Improving a nanobody against Neisseria DnaJ

A proline at the start of a helix, edged by charged side chains, marks this site on the molecular chaperone DnaJ from Neisseria. The binder is a nanobody of 124 residues. All structures and outcomes here come from computer predictions of the interface, not from measurements.

Target sequence, possibly a single domain: MTIDGLLEYWARWATARDDGGLGYGSSRLNVLMGGGVACGSGNNLPYGIDGDAVAMTVNNYIARQRPVMAAIIKQEYLHGGSQTIKAQRVSQQCGVMVSAQNYRVTLHRAVKKMQLHPEIAMLLQKLS

Starting nanobody: QVQLQESGGGLVQAGGSLRLSCATSTHLSDIRSVAWFRQAPGKEREFVAVLSIFGKRTDYANSVKNRFTISRDNAKNTVYLQMNSLKPEDTAVYYCAAVDRSDYVVLYEGEVNWGQGTQVTVSS

Co-folded model of the target and the binder:
Amino acid sequence: MTIDGLLEYWARWATARDDGGLGYGSSRLNVLMGGGVACGSGNNLPYGIDGDAVAMTVNNYIARQRPVMAAIIKQEYLHGGSQTIKAQRVSQQCGVMVSAQNYRVTLHRAVKKMQLHPEIAMLLQKLS
Amino acid sequence: QVQLQESGGGLVQAGGSLRLSCATSTHLSDIRSVAWFRQAPGKEREFVAVLSIFGKRTDYANSVKNRFTISRDNAKNTVYLQMNSLKPEDTAVYYCAAVDRSDYVVLYEGEVNWGQGTQVTVSS
Repeated sequence: MTIDGLLEYWARWATARDDGGLGYGSSRLNVLMGGGVACGSGNNLPYGIDGDAVAMTVNNYIARQRPVMAAIIKQEYLHGGSQTIKAQRVSQQCGVMVSAQNYRVTLHRAVKKMQLHPEIAMLLQKLS
Repeated sequence: QVQLQESGGGLVQAGGSLRLSCATSTHLSDIRSVAWFRQAPGKEREFVAVLSIFGKRTDYANSVKNRFTISRDNAKNTVYLQMNSLKPEDTAVYYCAAVDRSDYVVLYEGEVNWGQGTQVTVSS
């Protein structure tokens, strides 16, 4: 699985929680019945993989990043629009100036850094 | 911030064995996970193995599964990579990487801490 694929999986999981799905902390029943219900059969993880645990690992990693970096990752994978518009939203949210160029560079750096994190790199290997 | 020092690299014949060591500057209980990565010339650094204090899990890249074993010695604050049945394709600089547990207490991201690397060369 690519890092982009892993982040898209996380984004779908996070969106299901936000849209009035079963919410996070997904009930013990929801975890037992399917580990975060897949929204499309073609997007299921390999057999025997706990999808909620995968998504939680990614979610916790993003939540522990510096506010601007976390906001950029969230904006890119949870929201639509041009990167110029996304940079403006991040700037407003974080109270600092983020140009479209700074947004792109920071996103690229964040994704590369993520690929070399021990726990994320392990997921990318296990899901390939 | 934890500091890491790899050792145990060298030249070995194909089919041979080698054990790498990653000495940490802190007790292993202060570390969340330790991984080995490797980088061959002209290639990107790639995952090899991880040891997680969380659940005491170990995981391996498919290319090294059943040949490499990650382990630890808490008394020596050291994580090991036992490499058996070595192949020329295993030739690389091997790096240990750690995520410090205390970084989660201090507010933000756990930065990945890297060692300087140790060269492993496998001759045919």

Numbering runs sequentially along each chain rather than following an antibody scheme. The proline is target P118, which initially touches binder A35, F37, V99 and V112. Nearby on the target lie the acidic E119, the hydrophobic L116, A121 and M122, and the basic R64, R66, K112, K113 and K126. Every change is made in the binder, and each mutant is compared with the reference, the best design so far.

1. S33T+L107H+E111D has higher predicted affinity than the start and becomes the reference. In CDR1, T33 keeps the hydrogen bond to target E119 and, with its extra methyl group, also rests against P118 and E119. In CDR3, D111 trades a salt bridge to target K113 for one to R64 and a hydrogen bond to H117, while H107 only grazes R64. Elsewhere, binder R45 gains contact with target L116, and binder E109 loses a backbone hydrogen bond to R64. The benefit cannot be assigned to any one change.

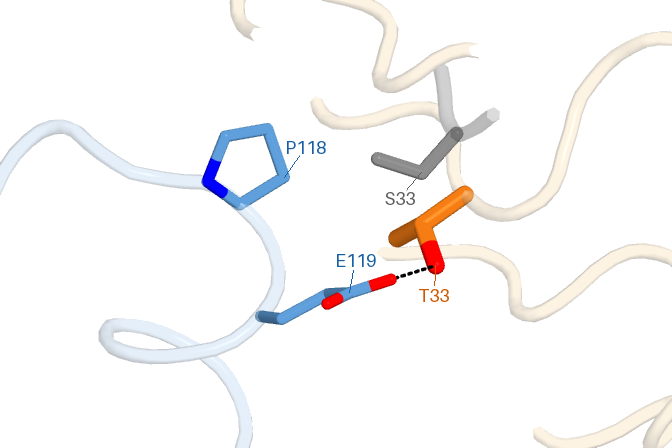
S33T beside target P118 and E119, with the old side chain in gray, the new one in orange and target residues in blue. Dashes in these pictures mark polar contacts in a single prediction; some don't hold up in repeat predictions, and the text doesn't count them.

2. R57A+V99R+Y108E is a far poorer predicted binder, and the model cannot place it reliably. Alanine removes a positive charge in CDR2 near target K126. In CDR3, however, both the valine against target P118 and the tyrosine against R66 and P67 become charged residues. Losing those packing surfaces may outweigh any relief from repulsion.

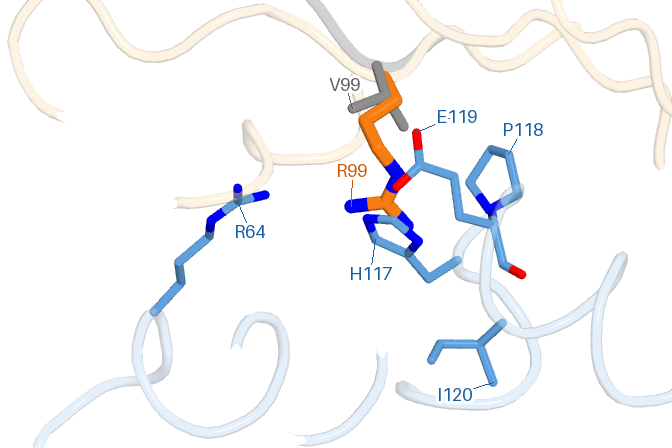
V99R laid onto the earlier design's pose, with target R64, H117, P118, E119 and I120.

3. With T33Y+D59H+D111Q, predicted affinity is much lower and the binding position is uncertain. Tyrosine may be too large for the space T33 occupies by target P118 and E119. Glutamine cannot form D111's salt bridge to target R64, and histidine replaces the CDR2 aspartate touching Q125. Any of these could contribute.

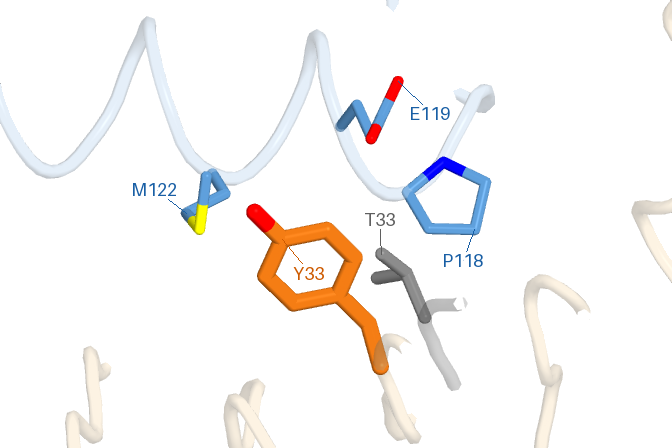
T33Y with target P118, E119 and M122.

4. A35S+S52T+D103Q is expected to hurt badly, leaving no dependable model of the complex. Serine puts a hydroxyl where A35 of CDR1 meets the nonpolar ring of target P118, a plausible cost. S52 in CDR2 only brushes target M122, and D103 in CDR3 has no consistent partner, so their contacts explain little.

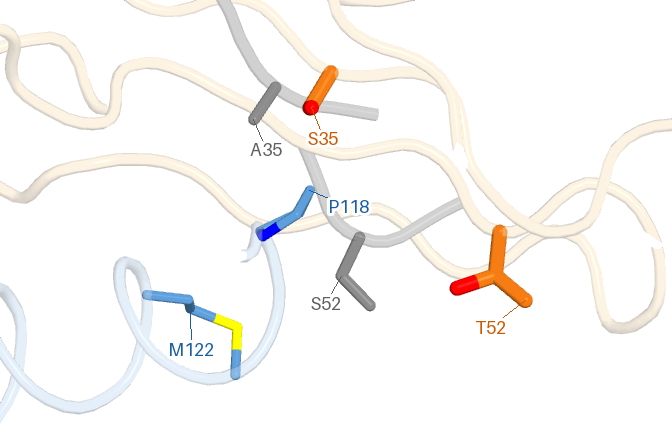
A35S and S52T with target P118 and M122.

5. For V50M+A97L+V99L, the modelled interface deteriorates sharply and no trustworthy arrangement emerges. V50 in CDR2 lies against target M122, while in CDR3 V99 lies against P118 and A97 just reaches it. All three replacements are hydrophobic but larger, so together they may crowd a surface that already fits closely.

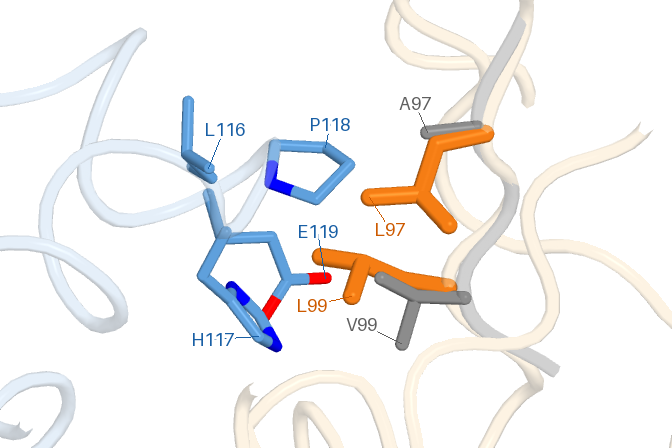
V99L and A97L laid onto the earlier design's pose, with target L116, H117, P118 and E119.

6. R57V+Y108P+E109T is predicted to be harmful. Proline gives up the tyrosine's contact with target R66 and P67 and only skims N60 and E119. Threonine loses the salt bridge to R66, instead bonding to the backbone of target T57 and touching N60, Y61 and H117. V57 has no regular partner. CDR3 seems to shift, and its new contacts apparently do not replace the old ones.

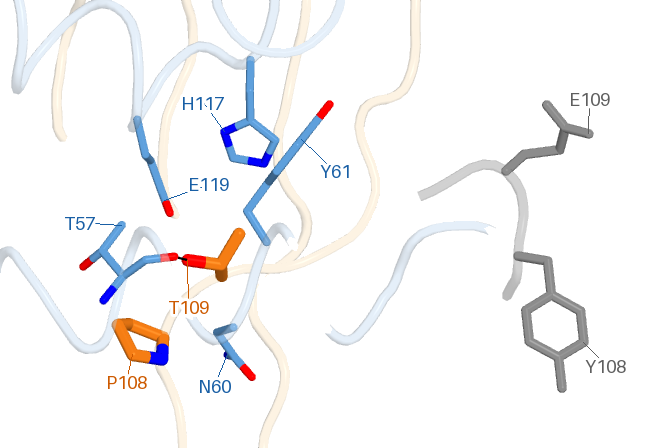
E109T and Y108P, with the old binder laid onto the new pose, beside target T57, N60, Y61, H117 and E119.

7. V99R alone lowers predicted affinity greatly, and the complex cannot be modelled with confidence. A compact hydrophobic group against target P118 becomes a long, charged one, which probably fits poorly there despite the nearby E119. This change would be enough to account for the result of mutant 2, so that result says little about its other changes.

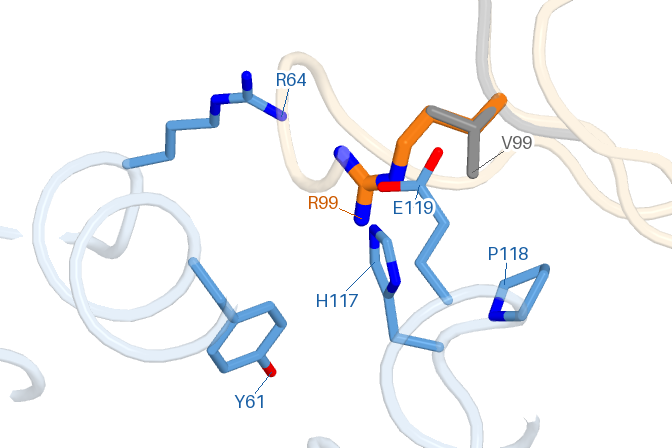
V99R laid onto the earlier design's pose, with target Y61, R64, H117, P118 and E119.

8. T33S+S52A+V99R is a much poorer predicted binder, again without a reliable placement. Restoring serine at 33 removes a methyl group near target P118, and alanine at 52 removes a hydroxyl near M122. If the trimming makes any room, it does not rescue the arginine.

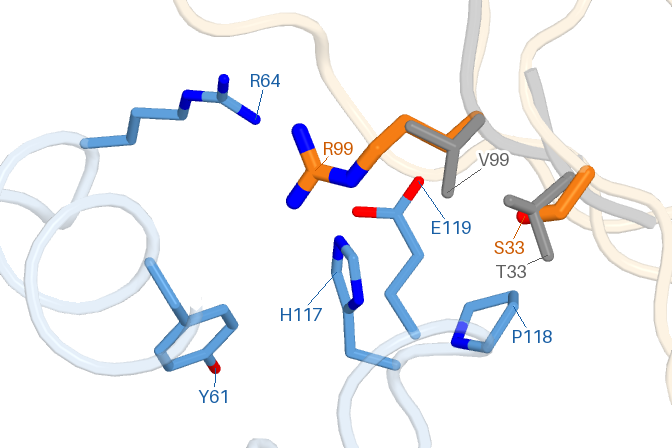
V99R and T33S laid onto the earlier design's pose, with target Y61, R64, H117, P118 and E119.

9. Under T33F+Y108F+D111N, the modelled interface deteriorates severely and its geometry is unresolved. Phenylalanine at 33 is bulky and cannot hydrogen-bond to target E119. Position 108 keeps its ring but loses its hydroxyl, and asparagine lacks the charge that paired with target R64. Like mutant 3, this combines an aromatic 33 with a neutral 111, so the two remain confounded.

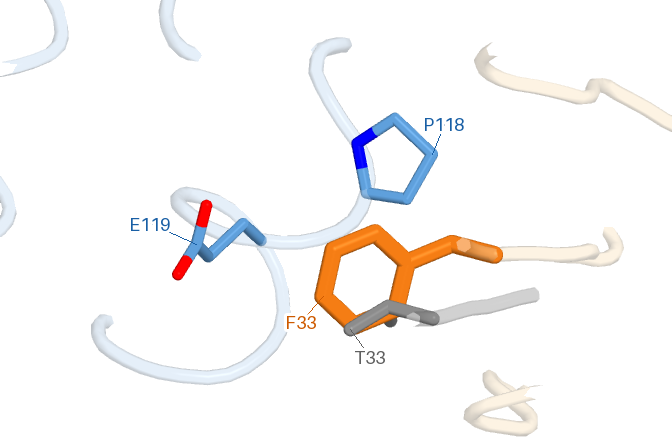
T33F with target P118 and E119.

10. S52G is expected to hurt greatly, with no convincing bound arrangement. The serine's faint contact with target M122 does not explain so large an effect. Glycine might loosen CDR2 by freeing its backbone, though that is only an inference.

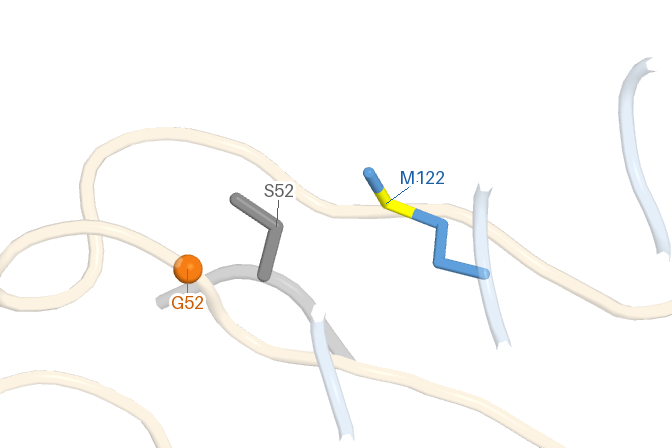
S52G with target M122.

11. R57E is predicted to be helpful and is carried into the reference. The arginine placed a positive charge near target K126, itself positive. Glutamate forms a salt bridge with that lysine and also lies against M122. Since this is the only change, turning repulsion into attraction is the likely explanation. The neutral residues tried here earlier could not make that bridge.

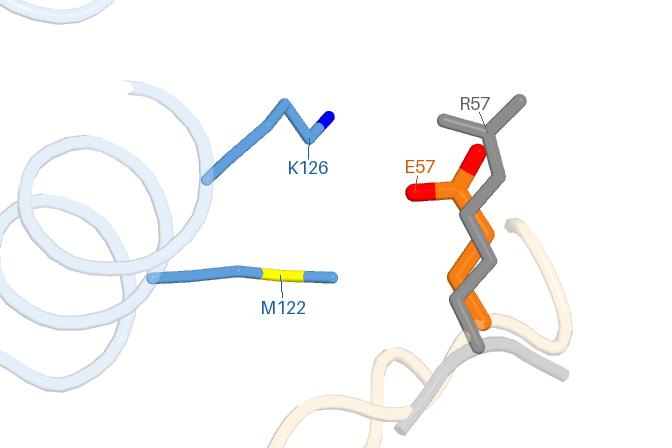
R57E with target M122 and K126.

12. I53L+D59Q+E109D is a better predicted binder and becomes the new reference. The shorter D109 keeps the salt bridge to target R66 and adds one to K113. Q59 touches target K126 as well as Q125, while position 53 in CDR2 has no lasting contact before or after. Binder V50 also gains contact with target P118, and E57 nestles against K126. Both loops plausibly contribute, but their shares are unknown.

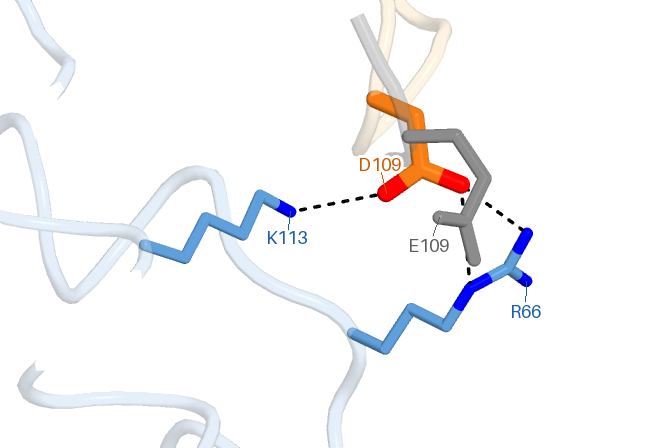
E109D with target R66 and K113.

13. Predicted affinity is lower for R32T+L51I+Q59R. In CDR1, threonine removes a positive charge near target R64 but reduces the salt bridge with E119 to a hydrogen bond, and binder T33 loses its own bond to E119. R59 adds contact with target M122, yet brings positive charge beside K126. Position 51 still only brushes M122. Packing elsewhere shows both gains and losses, so the weakened hold on E119 and the new charge are reasonable suspects.

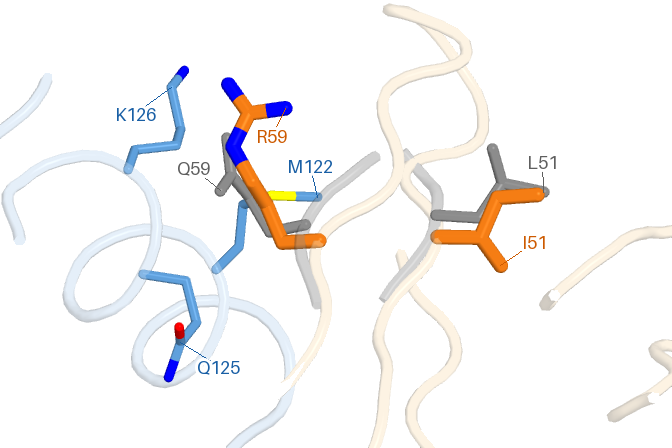
Q59R and L51I with target M122, Q125 and K126.

14. R32K+F54S+Q59D is expected to hurt. Lysine preserves the salt bridge to target E119, and position 54 in CDR2 stays clear of the target. Aspartate at 59 keeps Q125 but loses K126, and the packing of binder V50 against P118 and E57 against K126 disappears. This undoes some of the contacts gained in mutant 12, suggesting that glutamine suits 59 better without isolating its effect.

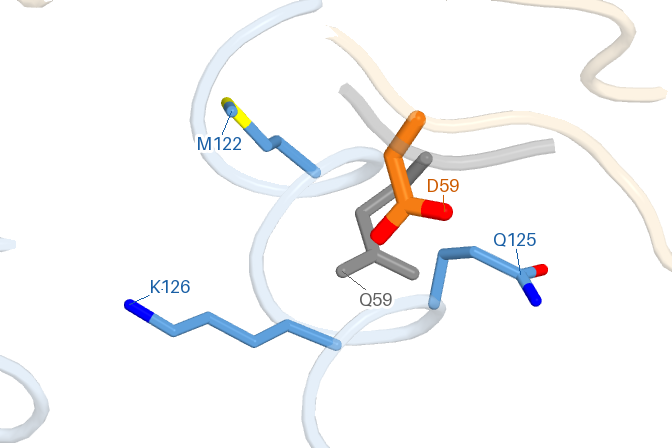
Q59D with target M122, Q125 and K126.

15. V50F is predicted to be harmless but no help, so the reference stands. The ring keeps target P118 and M122 and reaches E119, and binder Q59 picks up M122. Meanwhile, binder T33, S52 and E57 lose packing against P118, M122 and K126 respectively. The gains and losses appear to cancel. Position 50 can evidently accept bulk, so size there is a doubtful explanation for mutant 5.

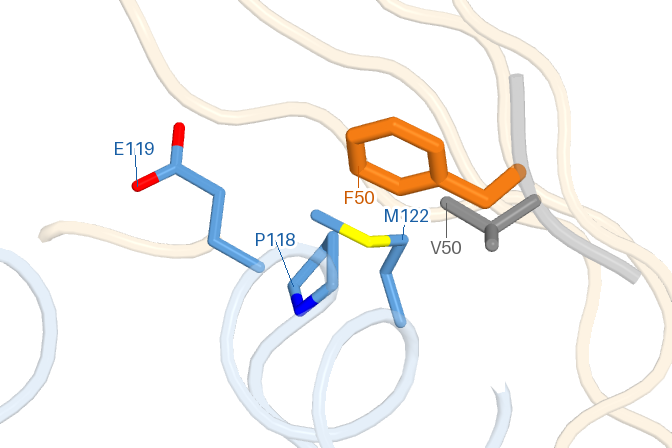
V50F with target P118, E119 and M122.

16. Q59W leaves predicted affinity about the same and is not kept. Tryptophan covers target M122 in addition to Q125 and K126, but binder V50 lets go of P118 and E57 loses its packing against K126. Here too, a larger side chain seems to gain surface at its neighbors' expense.

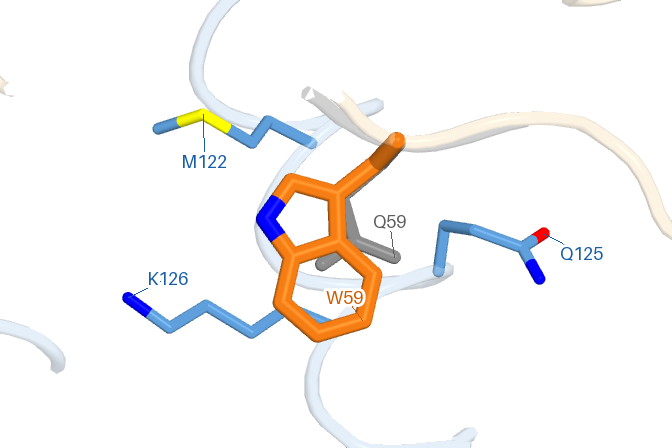
Q59W with target M122, Q125 and K126.

17. V50I+Y108W+D111N is a far poorer predicted binder whose position on the target is unclear. Isoleucine slightly enlarges the residue against target P118 and M122, and tryptophan replaces a tyrosine lying along R64, Q65, R66 and P67. Asparagine removes the charge facing R64. Every mutant with a neutral 111 fares very badly in the predictions, which implicates that salt bridge, although each carries other changes too.

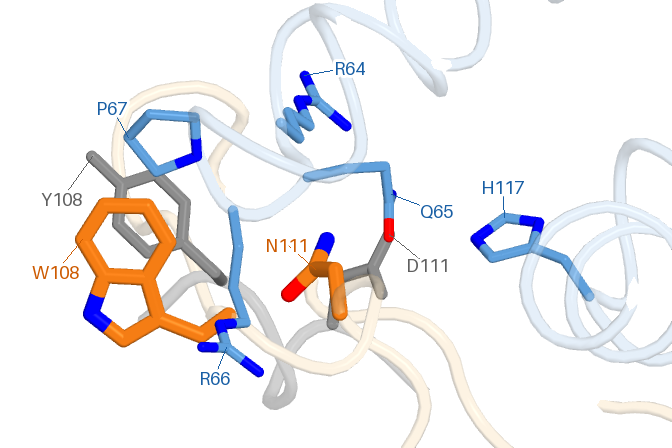
Y108W and D111N with target R64, Q65, R66, P67 and H117.

The best design overall is mutant 12, which carries S33T+I53L+R57E+D59Q+L107H+E109D+E111D. It is a far better predicted binder than the start, and its interface is modelled with confidence.

Final nanobody: QVQLQESGGGLVQAGGSLRLSCATSTHLSDIRTVAWFRQAPGKEREFVAVLSLFGKETQYANSVKNRFTISRDNAKNTVYLQMNSLKPEDTAVYYCAAVDRSDYVVHYDGDVNWGQGTQVTVSS

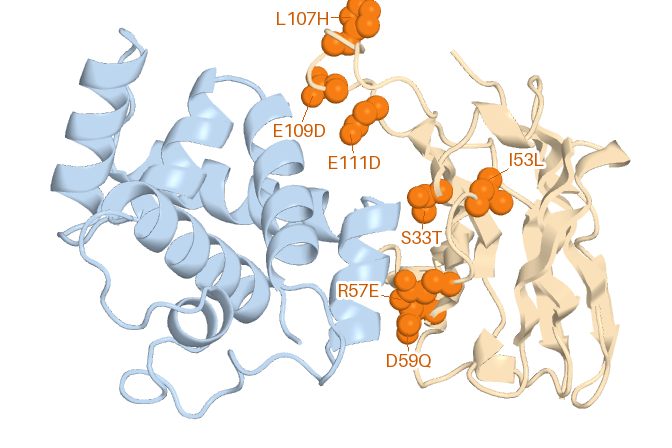
The whole final complex, with the target in pale blue, the binder in pale orange and the side chains that differ from the start as orange spheres.

For this target, the predictions favor a close, nonpolar fit around P118, supplied by binder A35, V50, V99 and V112. Framework F37, R45, F47 and W114 extend that surface over target L116, A121 and Q125. Target E119 is best served by a positive residue at binder 32 and a small hydroxyl side chain at 33, while binder Y108 covers the target stretch from R64 to P67.

Around this center, the predictions favor acids facing the target's basic residues: binder E57 for K126, D109 for R66 and K113, and D111 for R64, with the unchanged E44 meeting K112. E57 has the clearest support because it is tested alone. Glutamine suits binder 59, and aromatic bulk there or at 50 brings no predicted gain.

The predictions argue most directly against arginine at binder 99 and glycine at 52. Evidence from combined changes also discourages neutralizing 109 or 111, replacing Y108, putting an aromatic ring at 33, or crowding and adding polarity beside target P118.